The target is glutaredoxin, with this sequence: MTDAATRIGDLVKTNDVVLFMKGTPLFPQCGFSSRAIAILDRLGATYETVDVLQDPEIRQGIKAYSDWPTIPQLYVKGEFVGGSDIMMEMFESGELQQLVTAEA

The starting design is a minibinder, with this sequence: MSFYDEYRGAEDFGGSSEELRQRYERLKKRRKKLRAHLQFLIENGNADNEEERDDLEEIIEHLEEVTEFLEKLEEKLKARQQ

Computed backbone of the complex, before any changes:
């Protein structure tokens, strides 16, 4: 549809785990992005990140792509999993570990 | 595409009564998810962080828009029963 939607689609379909976040893993810019990174690191996941603060088109486009208005947003194997609240719930239940390591 | 400026569907209630009911139920579920997320951000966030405040403002705006639209859908569905 738009250039942003195509770019987002390519990123999430060509990488097993993608986190759209505010900032970078070393310098997260909000607590929810920081917690998302900490969860993925704790699980030992291999993941790609996209800093939406450096790309206004992606920042706007990712909200429409997932139909979800806030950052961070986690994608696994091309599917939107959720934001910080869902990641925390799934981490605590063990479901996130299973999801990011499935077929691995 | 000019839909980036404003959601056009706010005044466009095309479709069958069944399609409008399905849209209504879908938007109610979205509102419930947005309310739960807003509560999570309030309970676990930092109001001094500008980026977190921006997300709160956006959710509140979405909740206002979806609530207003749901009220319009209810009126249209009631009108079709007359």
């Amino acid at each position: 549809m738009t250039d942003a939607a195509t770019r987002i689609g390519d990123l999430v379909k060509t990488n097993d785990v993608v986190l759209f976040m505010k900032g970078t893993p070393l310098f997260p810019q909000c607590g929810f992005s920081s917690r998302a990174i900490a969860i993925l690191d704790r699980l030992g996941a291999t993941y790609e990140t996209v800093d939406v603060l450096q790309d206004p088109e992606i920042r706007q486009g990712i909200k429409a792509y997932s139909d979800w208005p806030t950052i961070p947003q986690l994608y696994v194997k091309g599917e939107f999993v959720g934001g910080s609240d869902i990641m925390m719930e799934m981490f605590e239940s063990g479901e996130l570990q299973q999801l990011v390591t499935a077929e691995a | 595409m000019s839909f980036y400026d404003e959601y056009r569907g706010a005044e466009d209630f095309g479709g069958s009564s069944e399609e409008l009911r399905q849209r209504y139920e879908r938007l109610k579920k979205r509102r419930k998810k947005l309310r739960a997320h807003l509560q999570f951000l309030i309970e676990n966030g930092n109001a001094d962080n500008e980026e977190e405040r921006d997300d709160l403002e956006e959710i509140i705006e979405h909740l206002e828009e979806v609530t207003e639209f749901l009220e319009k859908l209810e009126e249209k569905l009631k009108a079709r029963q007359q």

All the structures here are computed, so read every effect on binding as a prediction rather than a measurement.

The first trial makes three changes to the binder, Arg30Ser, Lys33Arg and Glu51His, and the result is a far poorer predicted binder. In the starting design, Arg30 hydrogen-bonds to the backbone of target Asp67, Lys33 rests on target Trp68, and Glu51 forms salt bridges with target Lys22 and Arg59. Giving up those salt bridges may be costly, but the variant cannot be placed reliably on the target, so the cause stays open. We keep the starting design.

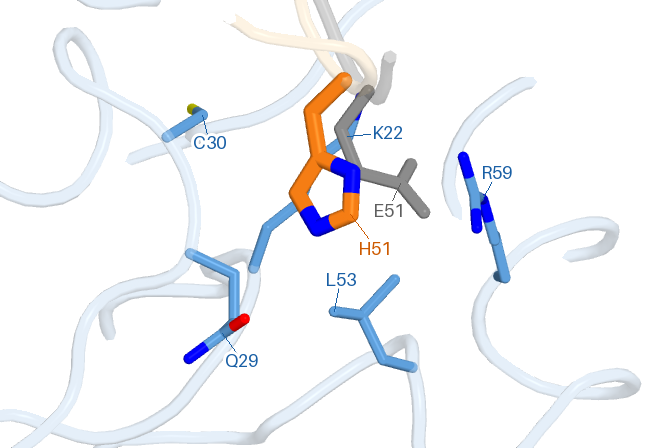
Glu51His overlaid on the earlier design's pose, with the old side chain gray, the new one orange, and target residues including Lys22 and Arg59 blue. The close-ups each come from a single predicted structure, whose polar contacts are dashed; the description keeps to bonds found in a majority of the models.

Trial 2 pairs Ser2Thr with Lys33Arg, and it is predicted to bind better. Ser2 has no lasting contact, whereas Thr2 touches target Asp67. Arg33 still lies on target Trp68, and its longer side chain also reaches target Ile86 and forms a salt bridge with target Asp85. Either change could be responsible, and both go forward in the best design so far.

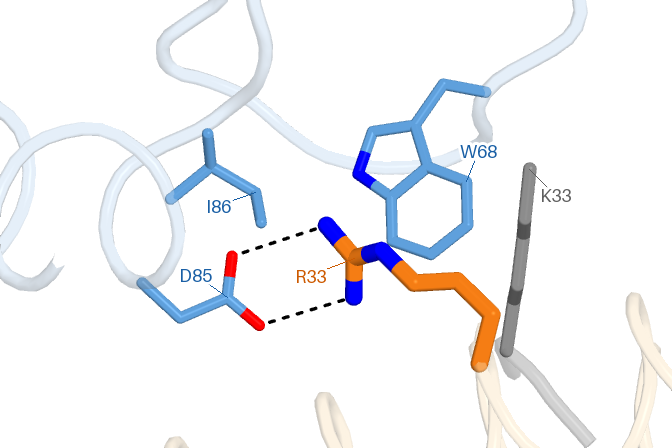
Lys33Arg beside target Trp68, Asp85 and Ile86.

With Met1Glu, Glu52Asp and Ile59Thr, trial 3 comes out behind in the prediction. Binder position 1 has no steady partner either way. Glu52 lies against target Cys30 and Phe32 and hydrogen-bonds to the backbone of Gly31 between them; aspartate, a carbon shorter, only grazes that patch. Thr59 keeps target Pro69 but lets go of Thr70. The shorter side chains probably fit more loosely, and we keep none of these changes.

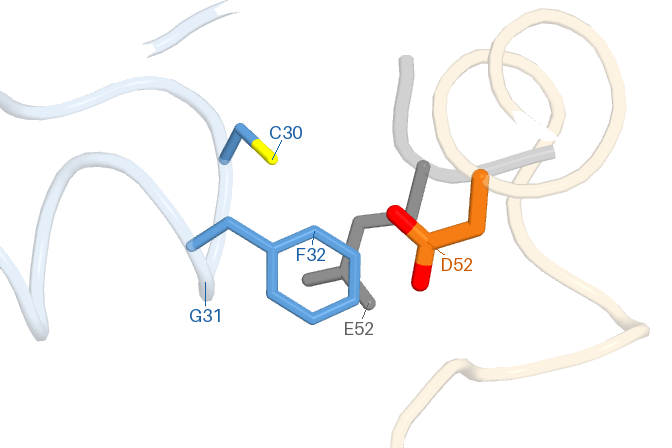
Glu52Asp with target Cys30, Gly31 and Phe32.

Trial 4 combines Phe3Tyr, Leu41Ile and His62Leu, which together are expected to reduce affinity. Tyr3 still touches target Asp67, but the backbone hydrogen bond that Phe3 makes to it is gone. Ile41 stays on target Phe32, and Leu62 on target Pro69. With so little altered, the contacts offer no clear explanation.

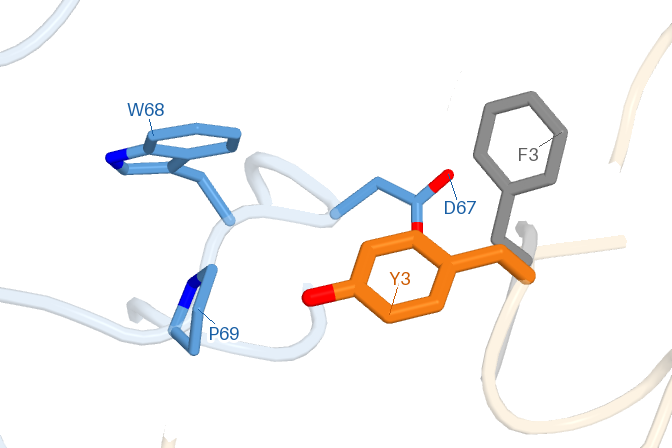
Phe3Tyr near target Asp67, Trp68 and Pro69.

In trial 5, Met1Glu and His37Ser give a poorer predicted binder. Position 1 again finds no steady partner, so look at His37. Its ring lies against target Trp68 while hydrogen-bonding to target Thr70 and Asp85. The much smaller serine retains Trp68 and Asp85 but loses Thr70, and the binder's Thr2, Asn44 and Asn49 shed contacts too. The cost may be spread across the interface.

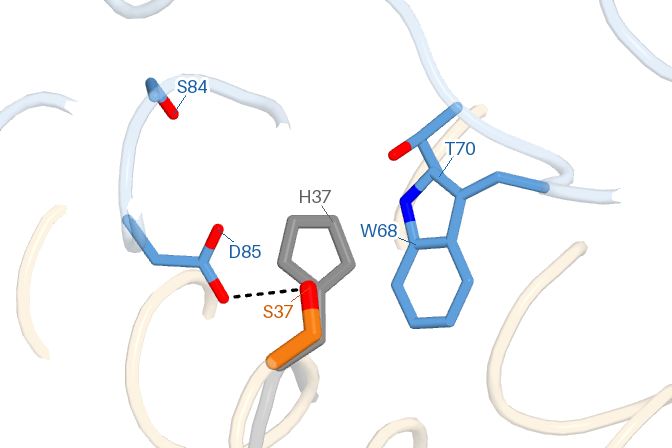
His37Ser among target Trp68, Thr70, Ser84 and Asp85.

Trial 6 brings Phe40Trp, Glu51Asp and Asp55Asn, and it is predicted to bind far worse. No dependable arrangement emerges, so we reason from the old contacts. Phe40 fits against target Phe32, Ser84 and Asp85, where tryptophan may be too bulky. Glu51 and Asp55 both pair with the positive charge of target Lys22, and shortening one while neutralizing the other could undermine that attraction.

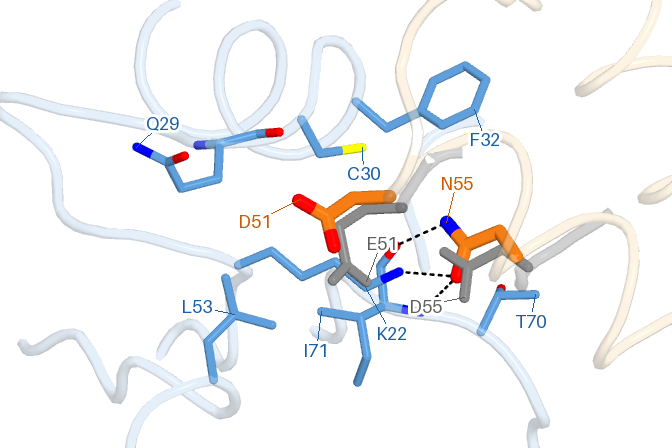
Glu51Asp and Asp55Asn, with target residues including Lys22 and Thr70.

Phe3Ile, His37Ser and Glu52Asp make up trial 7, which comes out about level in the prediction. Ile3 touches target Asp67, Ser37 holds only target Trp68, and Asp52 this time keeps the hydrogen bond to target Gly31. Meanwhile the binder's Tyr4 settles on target Trp68 and hydrogen-bonds to the target backbone at Lys63 and Trp68, which may offset the losses. The best design so far is unchanged.

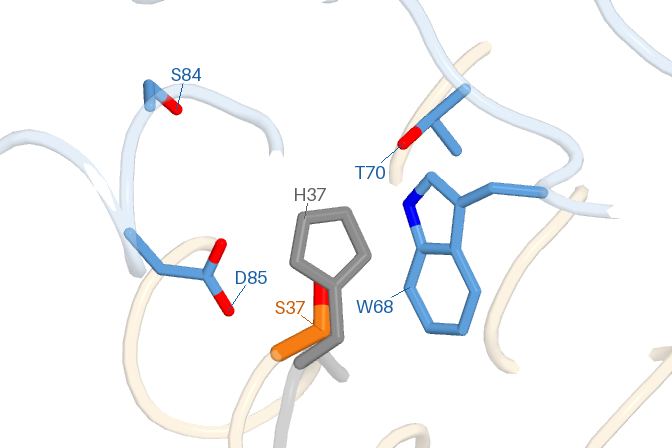
His37Ser, shown with target Trp68, Thr70 and Asp85.

Trial 8 makes Glu52Arg and Asp54Ile, and the pair is expected to reduce affinity sharply. Glu52 normally hydrogen-bonds to the backbone of target Gly31, and Asp54 forms a salt bridge with target Arg59. Arginine reverses the first charge and isoleucine removes the second. That suggests this side of the target prefers acidic partners, though the variant's placement is too uncertain to inspect.

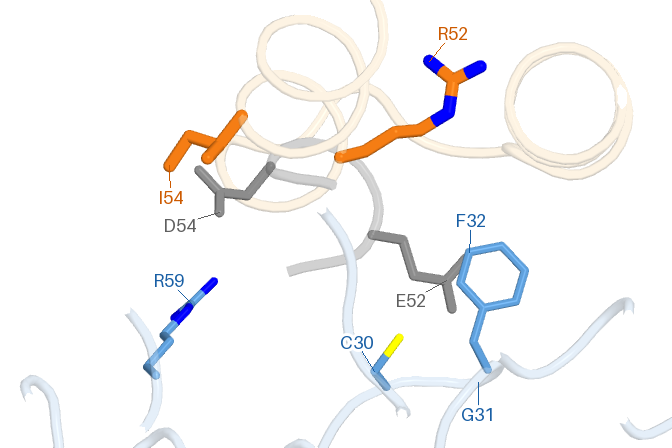
Glu52Arg and Asp54Ile with target Cys30, Gly31, Phe32 and Arg59.

In trial 9, Tyr4Phe, Arg33Lys and Phe40Leu produce a far poorer predicted binder, again without a trustworthy model of the complex. Tyr4 only brushes target Asp67 in the best design so far, and Lys33 is compatible with the starting interface. Suspicion therefore falls on losing the aromatic ring that Phe40 sets against target Phe32, although that change is not isolated.

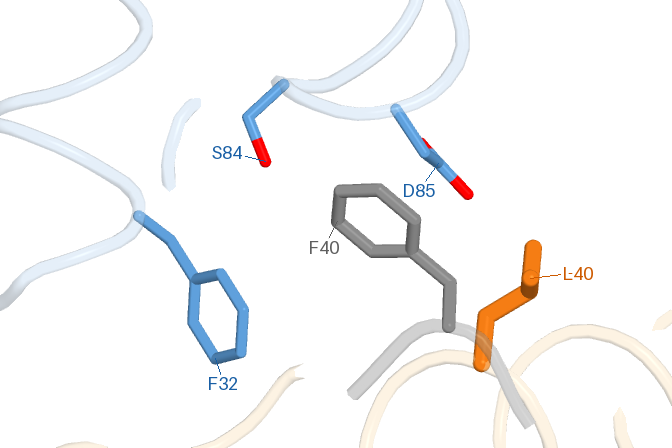
Phe40Leu with target Phe32, Ser84 and Asp85.

Trial 10, with Arg33Pro, Asp55Ser and Glu58Gln, comes out far behind in the prediction. Pro33 still touches target Trp68, but it cannot form a salt bridge with target Asp85, and proline may distort the binder's second helix. Ser55 and Gln58 reach target Lys22 and Lys63 respectively, but with hydrogen bonds in place of salt bridges. Lost charge pairing and helix strain could both contribute.

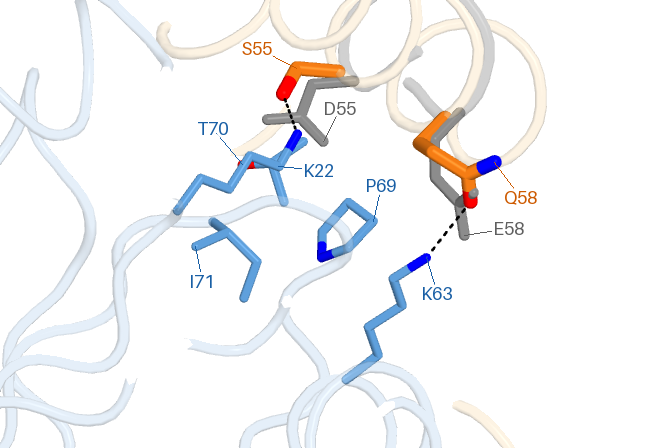
Asp55Ser and Glu58Gln near target Lys22, Lys63, Pro69 and Thr70.

Next come Phe40Pro, Glu58Asp and Ile59Thr, and this eleventh trial is predicted to bind far worse. Its new contacts cannot be read with any confidence. Proline removes the ring that meets target Phe32 and puts a helix breaker in its place. The other changes shrink side chains that reach target Lys63, Pro69 and Thr70, so any of the three might matter.

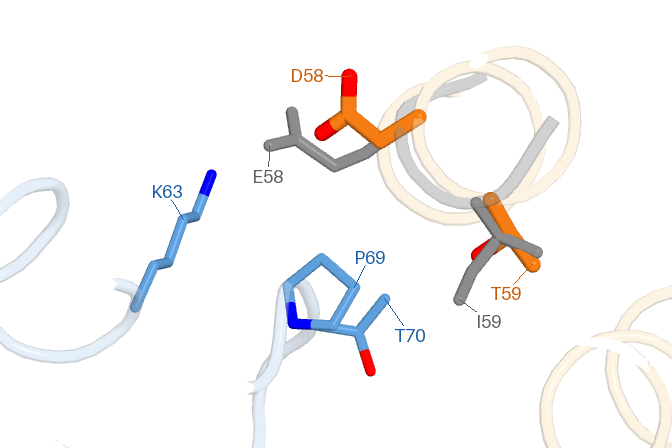
Glu58Asp and Ile59Thr overlaid on the earlier design's pose, with target Lys63, Pro69 and Thr70.

Trial 12 pairs Phe3Met with Ile59Thr and is a poorer predicted binder. Met3 touches target Asp67 without the backbone hydrogen bond. Ile59 sits snugly against target Pro69 and Thr70, which the smaller, more polar threonine hardly reaches. Every variant with Thr59 has fallen behind, hinting that a larger hydrophobic side chain suits this spot.

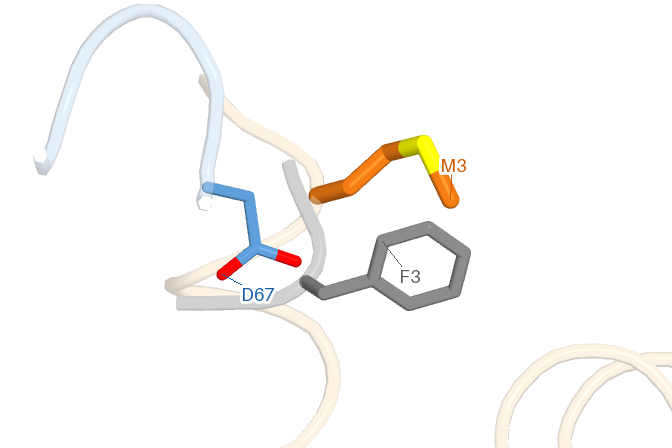
Phe3Met beside target Asp67, with the old binder overlaid on the new pose.

In trial 13, Phe3Met and Glu51Leu leave predicted affinity about the same. Met3 here retains the backbone hydrogen bond to target Asp67. Leu51 gives up the salt bridges, but it keeps its backbone hydrogen bond to target Lys22 and nestles against target Lys22, Gln29 and Leu53. Packing can apparently stand in for charge here. Neither change is carried forward.

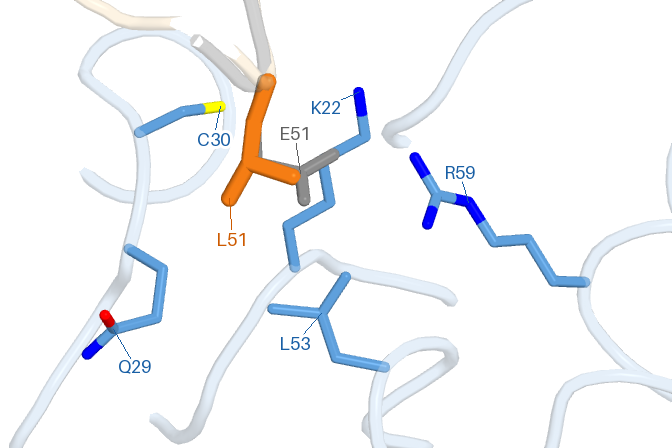
Glu51Leu among target Lys22, Gln29, Leu53 and Arg59.

Trial 14 introduces Tyr4Phe, Asp55Glu and Glu58Leu, and it is predicted to bind worse. Phe4 and Glu55 actually touch more of the target than their predecessors, and Glu55 keeps the salt bridge to target Lys22. But Leu58 cannot pair with target Lys63, and the binder's Phe40 and Asn44 come away from target Phe32. Those losses seem to outweigh the added contacts.

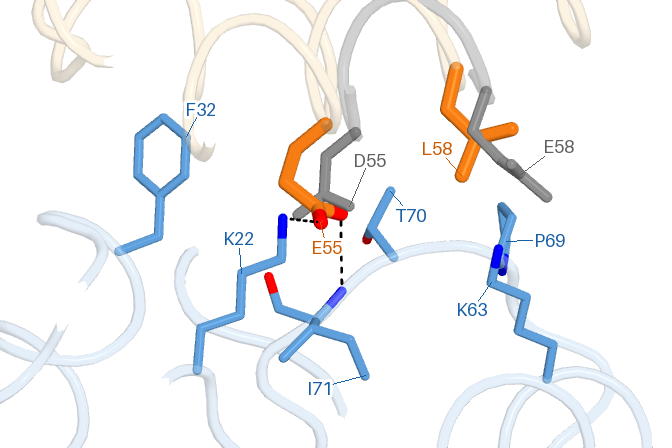
Asp55Glu and Glu58Leu with target residues including Lys22, Phe32, Lys63 and Pro69.

Leu41Ile, Asn44Thr and Glu51Gln put trial 15 behind in the prediction. Ile41 stays against target Phe32, while Thr44 loses that ring and keeps only its backbone hydrogen bond to target Arg35. Gln51 remains near target Lys22 and Arg59 but forms no salt bridges. Since leucine is tolerated at position 51, lost charge alone is an incomplete explanation, and thinner packing around Phe32 may contribute.

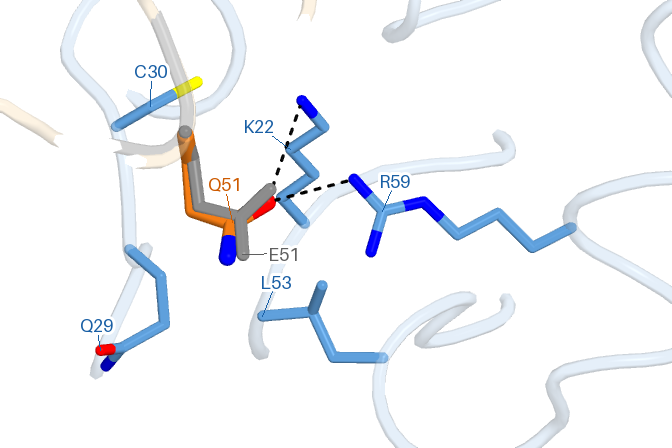
Glu51Gln near target Lys22, Leu53 and Arg59.

Trial 16 combines His37Ala, Glu51Asn and Asp55Ser, a set expected to reduce affinity. Ala37 touches target Trp68, but its methyl group cannot hydrogen-bond to target Thr70 or Asp85. Asn51 and Ser55 still contact target Lys22, yet neither balances its charge. The binder's Phe40 and Asn44 also leave target Phe32, so there are several plausible causes.

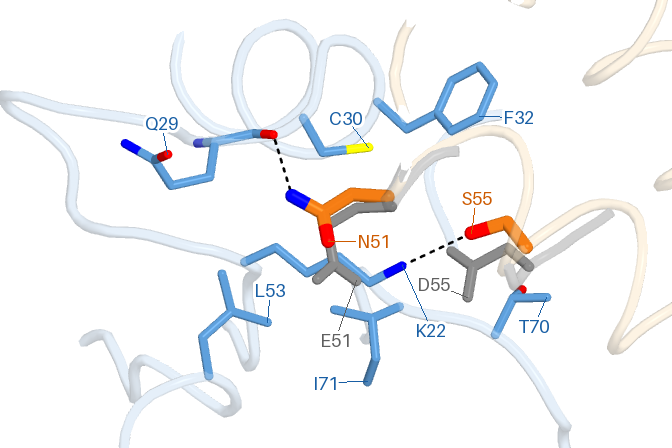
Glu51Asn and Asp55Ser with target residues including Lys22, Gln29, Phe32 and Thr70.

Trial 17 makes Phe3Ile, Arg30Leu and Ala36Arg, and it comes out ahead in the prediction. Ile3 preserves the contacts with target Asp67, while Leu30 gives up arginine's bonds to that residue and only grazes target Trp68. Where Ala36 scarcely meets the target, Arg36 reaches out to form a salt bridge with target Glu89. The binder's Tyr4 also engages target Lys63 and Trp68, as in trial 7, which shares Ile3. The credit cannot be divided, and all three changes are kept.

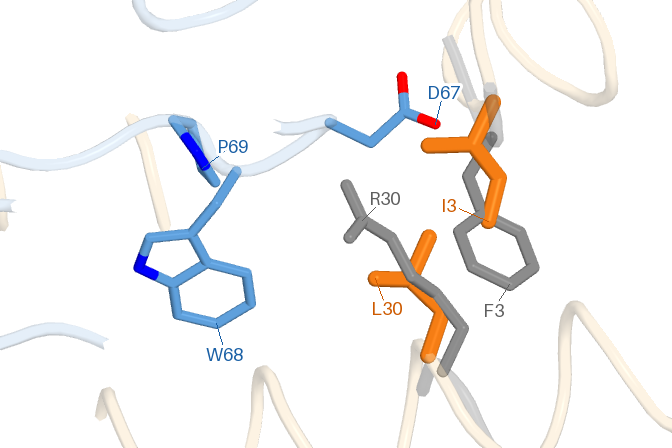
Arg30Leu and Phe3Ile beside target Asp67, Trp68 and Pro69.

That gives us the best design overall, a far better predicted binder than the start. It carries Ser2Thr, Phe3Ile, Arg30Leu, Lys33Arg and Ala36Arg, and its sequence is: MTIYDEYRGAEDFGGSSEELRQRYERLKKLRKRLRRHLQFLIENGNADNEEERDDLEEIIEHLEEVTEFLEKLEEKLKARQQ

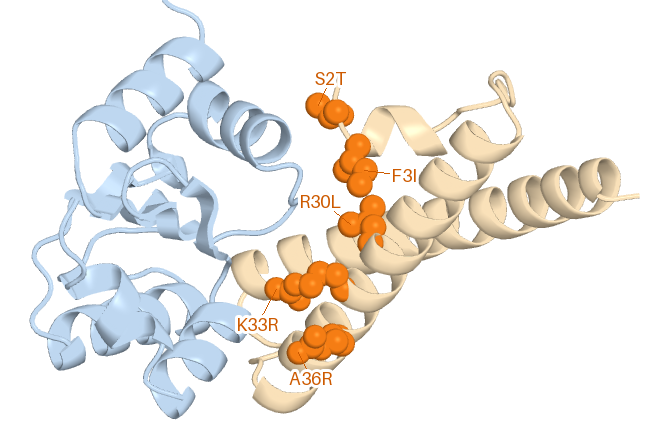
The whole final complex, with the target pale blue, the binder pale orange, and side chains that differ from the start as orange spheres.

So what does glutaredoxin want from a binder? The predictions favor close packing at the center: phenylalanine at binder position 40, with Leu41 and Asn44, around target Phe32, and hydrophobic Leu34 and Ile59 against the target loop from Trp68 to Thr70. The binder's His37 adds hydrogen bonds to target Thr70 and Asp85, though gains elsewhere can apparently offset its loss. Near the binder's N terminus, the favored design has Thr2 on target Ala64, Ile3 on target Asp67, and Tyr4 hydrogen-bonded to the target backbone.

Around that center, the predictions favor complementary charge. On the binder's third helix, Asp54, Asp55 and Glu58 meet target Arg59, Lys22 and Lys63, Glu52 reaches the backbone of target Gly31, and position 51 accepts either glutamate or leucine. On the second helix, Arg36 pairs with target Glu89. Arg33 is retained too, although in the final model it simply rests on target Trp68.

The predictions argue against prolines in the second helix, replacing Phe40, threonine at position 59, and stripping several acids from the third helix at once. Each of those warnings comes from changes made in combination, so hold them as inferences.